Reshaping a Minibinder for the Selenium Metabolism Protein YedF, One Residue at a Time

The most distinctive feature of this site is a phenylalanine on a target helix, a broad aromatic face set among greasy neighbours. The target is the sulfurtransferase-like selenium metabolism protein YedF from Bacillota, and the binder is a minibinder of 82 residues. Every structure and every verdict on binding below was computed, not measured at the bench.

Target sequence: MGKDNAELGKILMKSFIYTVSETSPYPKTLIFYNEGVRLTCEDSQVLDDIKKLEDLGVEIISCGTCLDYLNLKENLKIGSISNMYTIYEKLKDPASNIIIG
Starting binder sequence: GPPPPVAPGLIIVIGHLSFSSEPEKMIEAFEEFVERFFEVLREKDERGEELPSIIIIDGEFETAEEFEEEADKVIEKLKKMS

That phenylalanine is the target's F16. In the starting model it was met by the binder's I14, F30, V34, F38 and I57. Around it, the binder lay along two strands of the target. Binder residues 10 to 14 paired with the strand running from T29 to Y33, and binder residues 54 to 58 paired with the one running from I98 to I100. Loops at the edges, near the target's P25 to K28 and P94 to S96, completed the site. Each round below made one swap in the parent sequence, meaning the best design so far.

Round 1. The swap was D58L, at the end of the binder's third strand. The D58L variant probably bound the target about equally well, so the parent sequence stayed as it was. In the parent, D58 hydrogen-bonded to the target's Y33 and N34, lay against Y33, and paired through its backbone with I100. L58 gave all of that up and rested against I100 instead. A greasy side chain beside a greasy isoleucine may have made up for the lost polar contacts.

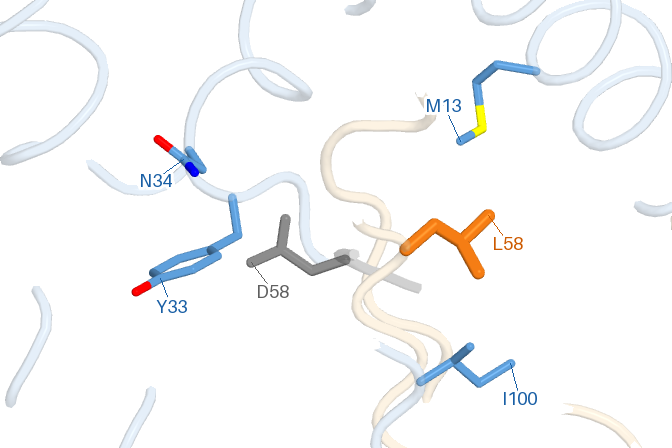
Close-up of D58L, with the old side chain gray, the new one orange, and the target's M13, Y33, N34 and I100 blue. Here and below, any dashes link polar atoms that lie close in one sampled model; the text counts only contacts that most of the models share.

Round 2. The swap was V34T, in the binder's first helix. Logged V34T; predicted affinity for the target: maintained. The parent sequence was kept. Both V34 and T34 touched the target's F16 and T19. The two side chains are close in size, which probably explains why the added hydroxyl cost so little.

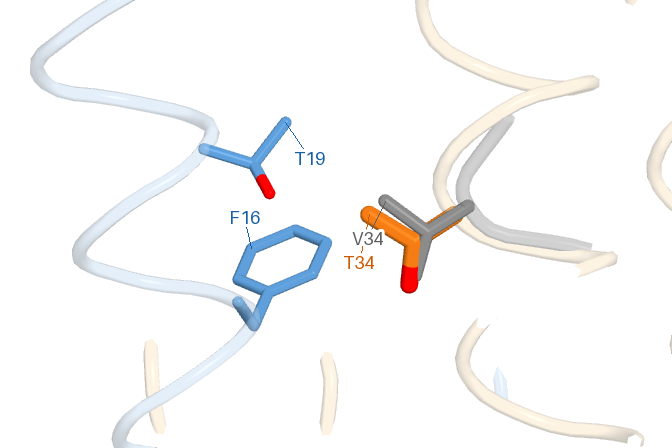
Close-up of V34T beside the target's F16 and T19.

Round 3. The swap was F61Y, where the third strand runs out near the target's last residue. With F61Y in the binder, engagement with the target was likely preserved, and the parent sequence did not change. F61 had rested against G101. Y61 instead used its side chain to hydrogen-bond to the backbone of G101. One modest contact replaced another, which fits the level result.

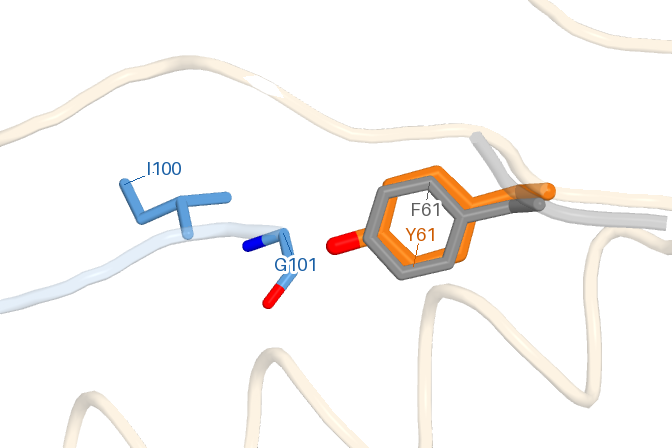
Close-up of F61Y beside the target's I100 and G101.

Round 4. The swap was K77F, in the binder's second helix. The binder with K77F was expected to bind the target as avidly as the parent sequence, which therefore stood. K77 had hydrogen-bonded to the backbone of the target's P94 and N97 while also lying against I98. F77 kept only the contact with I98. Phenylalanine is greasier than lysine, and a better match to I98 may have offset the missing hydrogen bonds.

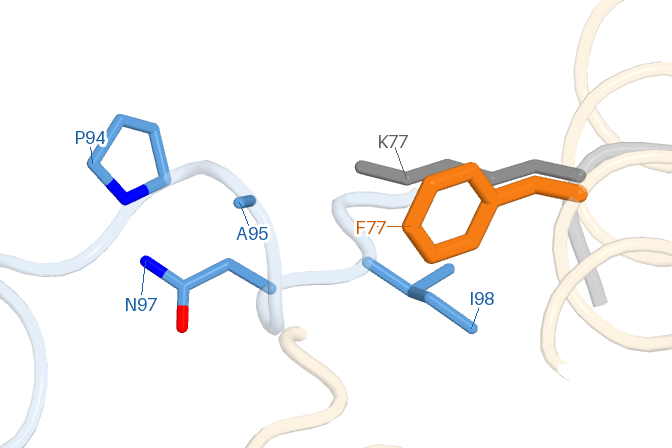
Close-up of K77F beside the target's P94, A95, N97 and I98.

Round 5. The swap was L10Y, at the start of the binder's first strand. The L10Y variant probably bound the target about equally well, and the parent sequence carried on unaltered. L10 had touched P27 and paired through its backbone with K28 and T29. Y10 spread over P25, Y26 and P27 and hydrogen-bonded to the backbone of P25, but its own backbone now paired only with K28. Nearby, the binder's A7 lost its backbone bond with Y26. The wider side-chain contact seems to have been paid for in strand pairing.

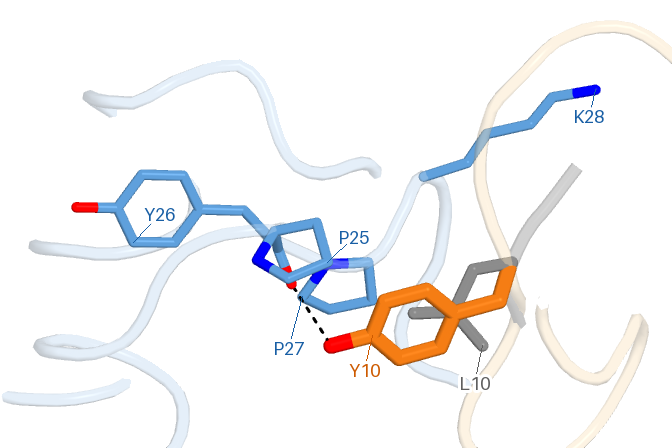
Close-up of L10Y beside the target's P25, Y26, P27 and K28.

Round 6. The swap was D45I, near the end of the first helix. Logged D45I; predicted affinity for the target: maintained. The parent sequence was retained. D45 and I45 had the same single partner, the target's P25. With so little contact at this position, even a change from charged to greasy probably had little to act on.

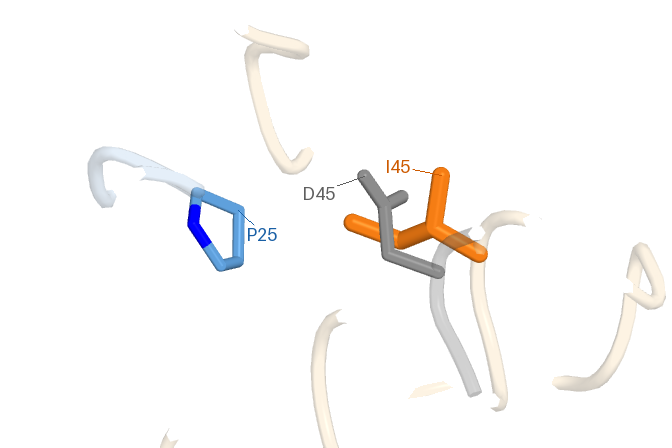
Close-up of D45I beside the target's P25.

Round 7. The swap was F30V, in the middle of the first helix. With F30V in the binder, engagement with the target was likely impaired, so the swap was dropped. F30 had touched both L12 and F16 of the target, whereas V30 reached only L12. Valine is much smaller and has no ring, so the lost contact with F16 is a likely cause.

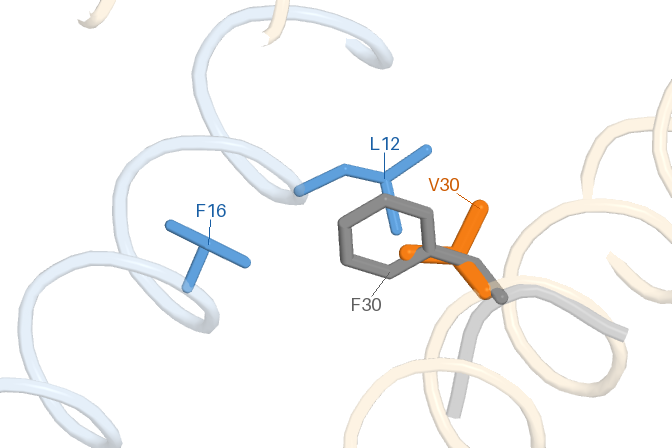
Close-up of F30V beside the target's L12 and F16.

Round 8. The swap was H16Y, on the binder's second strand. The binder with H16Y was expected to bind the target as avidly as the parent sequence, which was left alone. H16 and Y16 both lay against the target's E35. Both side chains are ringed and partly polar, which may be why one stood in for the other.

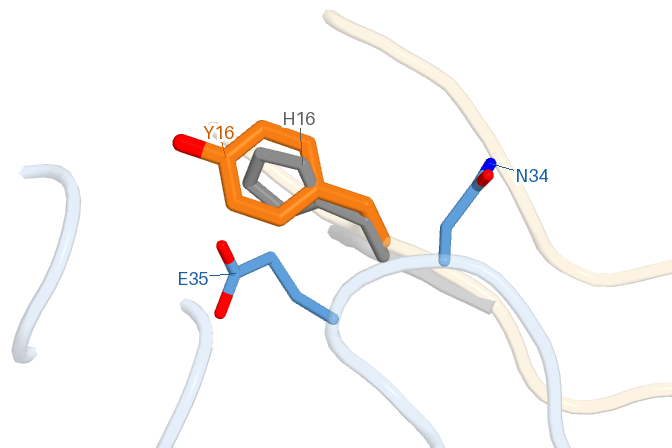
Close-up of H16Y beside the target's N34 and E35.

Round 9. The swap was V6I, in the loop leading into the first strand. The V6I variant probably bound the target better, and I6 was carried forward as part of the parent sequence. V6 had touched the target's Y26. I6 lay against K28 and G57 instead, while its neighbour P5 took up contact with Y26. Isoleucine is slightly larger than valine and just as greasy, and that extra bulk may have helped it reach new partners.

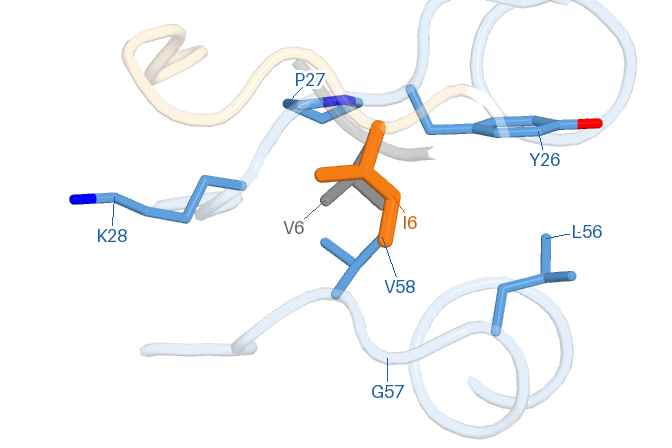
Close-up of V6I beside the target's Y26, P27, K28, L56, G57 and V58.

Round 10. The swap was I55K, in the binder's third strand, now on the parent containing I6. Logged I55K; predicted affinity for the target: worsened. The swap was not kept. I55 had rested against I98. K55 paired with I98 through its backbone, but its side chain lay against I99. A charged side chain is a poor match for these isoleucines, which may be part of the cost. Several contacts elsewhere shifted too, including the loss of a backbone bond between the binder's G15 and the target's G36.

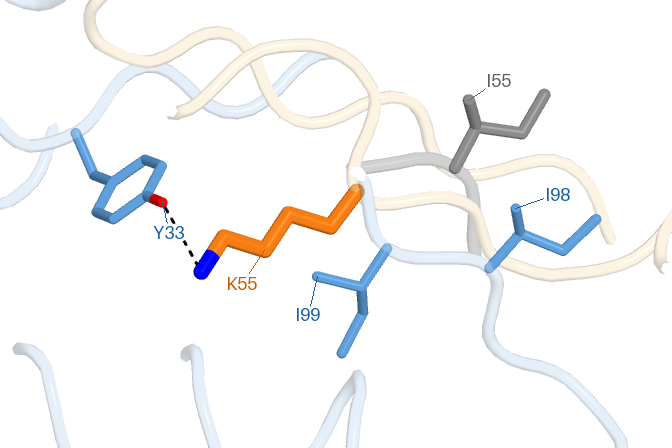
Close-up of I55K beside the target's Y33, I98 and I99.

Round 11. The swap was I11T, in the first strand. With I11T in the binder, engagement with the target was likely enhanced by a wide margin, and T11 joined I6 in the parent sequence. I11 had touched T29 and I31. T11 kept both and added K90, while the binder's S53 gained a side-chain hydrogen bond to the backbone of S96. Threonine is more polar than isoleucine, which may suit a spot beside a lysine and a threonine. Even so, these few new contacts do not fully explain so large a predicted gain.

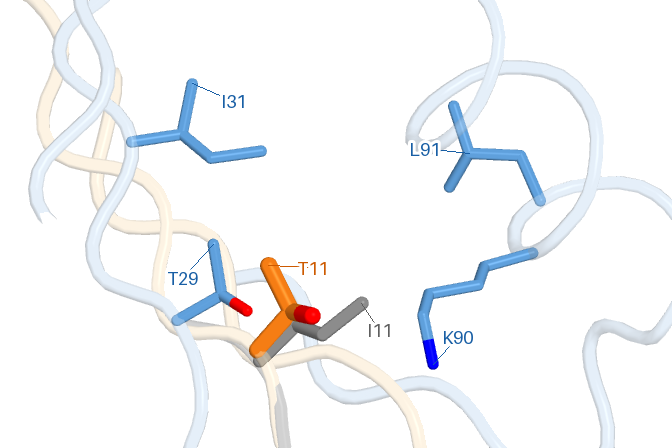
Close-up of I11T beside the target's T29, I31, K90 and L91.

Round 12. The swap was I55L, a second look at position 55. The binder with I55L was expected to bind the target less avidly than the parent sequence, which was kept. Both I55 and L55 rested against I98, and leucine is as greasy as isoleucine and the same size. Charge therefore cannot be the whole story at this position. Some contacts in the binder's first loop and strand were rearranged, including a lost backbone bond between A7 and K28, but the contacts give no clear reason for the drop.

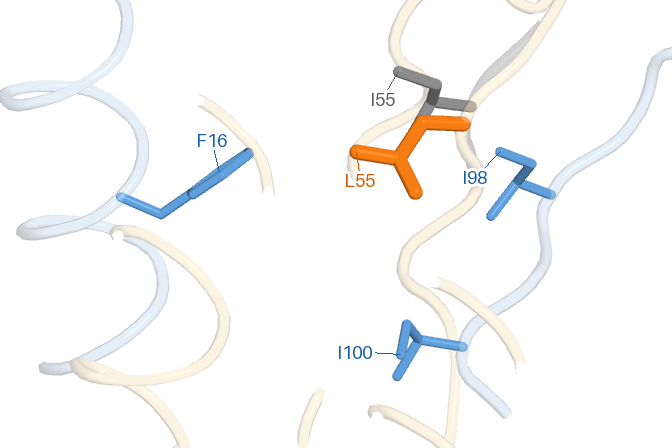
Close-up of I55L beside the target's F16, I98 and I100.

Round 13. The swap was S53P, in the loop just before the third strand. The S53P variant probably bound the target far worse, and the parent sequence held its place. S53 had been tied in several ways: its backbone bonded to K90 and to the backbone of S96, and its side chain bonded to S96 as well. P53 held no lasting contact with the target. Proline has neither serine's hydroxyl nor the backbone N–H that other residues carry, so losing these bonds is the likely cause.

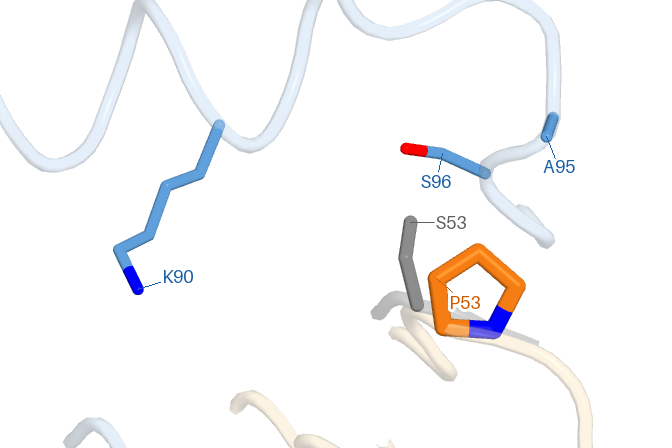
Close-up of S53P beside the target's K90, A95 and S96.

Round 14. The swap was L10W, returning to the position where tyrosine had come out level. Logged L10W; predicted affinity for the target: greatly worsened. The swap was set aside. W10 kept L10's backbone pairing with K28 and T29 and its contact with P27, and it also touched P25 and Y26. Around it, however, P5 lost its backbone bond with Y26 and A7 lost its bond with K28. Tryptophan is bulkier than tyrosine, and its size may have disturbed the neighbouring loop.

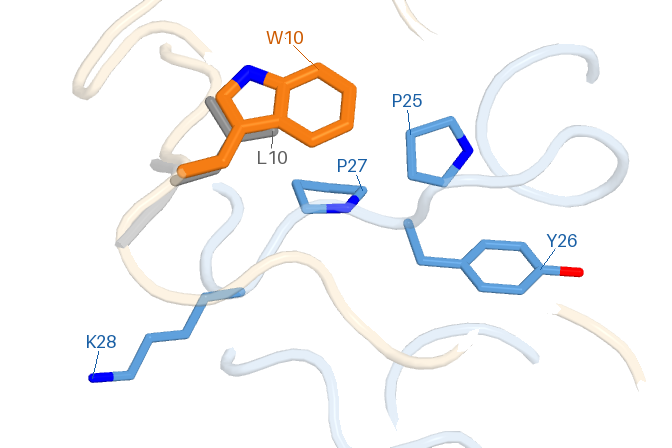
Close-up of L10W beside the target's P25, Y26, P27 and K28.

Round 15. The swap was F19K, on the second strand. With F19K in the binder, engagement with the target was likely to be severely impaired, so F19 remained. F19 had sat among L8, G9 and L12 of the target. K19 left all three and touched only N5. A charged lysine is ill suited to a greasy patch between leucines, which probably accounts for much of the loss.

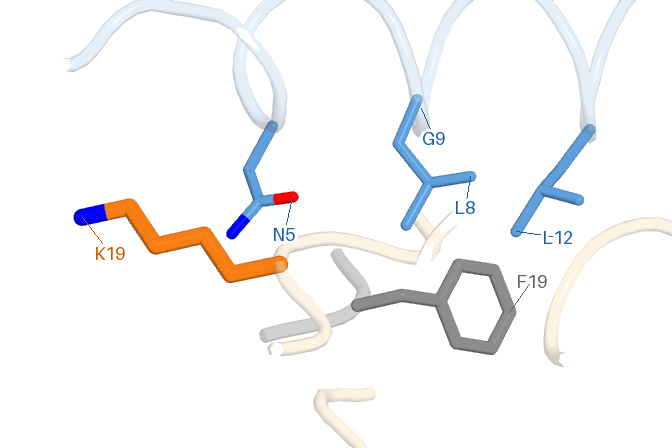
Close-up of F19K beside the target's N5, L8, G9 and L12.

Round 16. The swap was F33L, in the first helix. The binder with F33L was expected to bind the target as avidly as the parent sequence, which again went unchanged. F33 and L33 both rested against I100. Leucine is smaller but still greasy, and that seems to have been enough here.

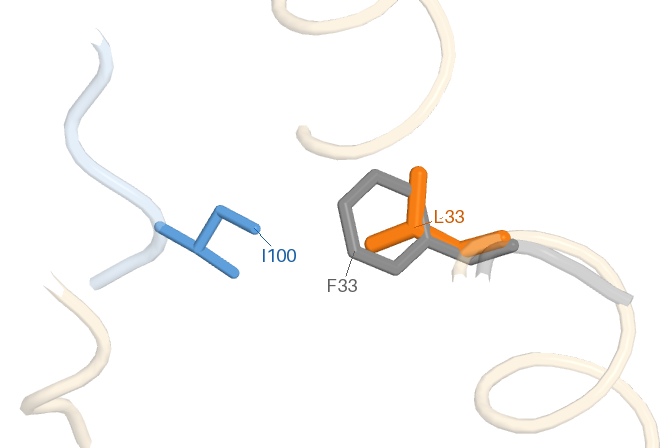
Close-up of F33L beside the target's I100.

The best design overall was therefore the starting binder with V6I and I11T together, and it was predicted to bind far better than the start.

Final binder sequence: GPPPPIAPGLTIVIGHLSFSSEPEKMIEAFEEFVERFFEVLREKDERGEELPSIIIIDGEFETAEEFEEEADKVIEKLKKMS

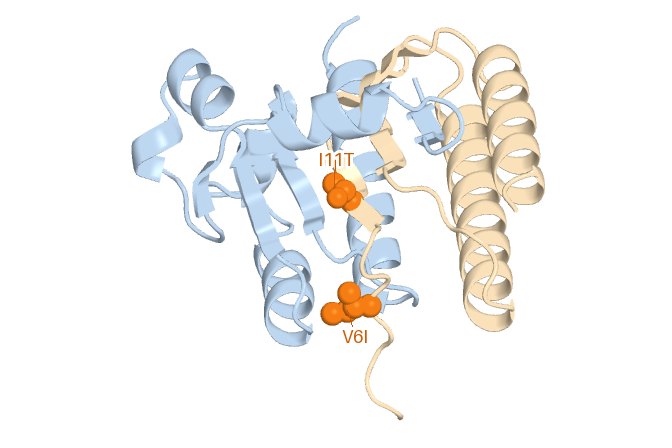
The whole final complex, with the target pale blue, the binder pale orange, and the side chains that differ from the start shown as orange spheres.

What this target wants from a binder, as far as the predictions go, is a greasy core held in place by backbone pairing at its edges. The core faces the target's L8, L12 and F16. There the predictions favored large aromatic side chains at binder positions 19 and 30, and they counted against lysine at 19 and valine at 30. Position 33, against I100, was more forgiving: leucine served about as well as phenylalanine.

Along the strands, small differences mattered. Position 55 favored isoleucine over both lysine and leucine, so being greasy was not enough by itself. Position 11 strongly favored threonine over isoleucine, beside T29, I31 and K90, though the reason is only partly visible. In the loops, position 6 favored isoleucine over valine, and position 53 favored serine, whose bonds to K90 and S96 proline could not replace. Position 10 accepted leucine or tyrosine, but tryptophan was predicted to be costly.

Positions 16, 34, 45, 58, 61 and 77 each took the one swap tried there with little predicted change, so they look like places with room to vary. The things to avoid are charge in the greasy core, proline where the loop must bond to the target, and excess bulk beside the loop from P25 to K28.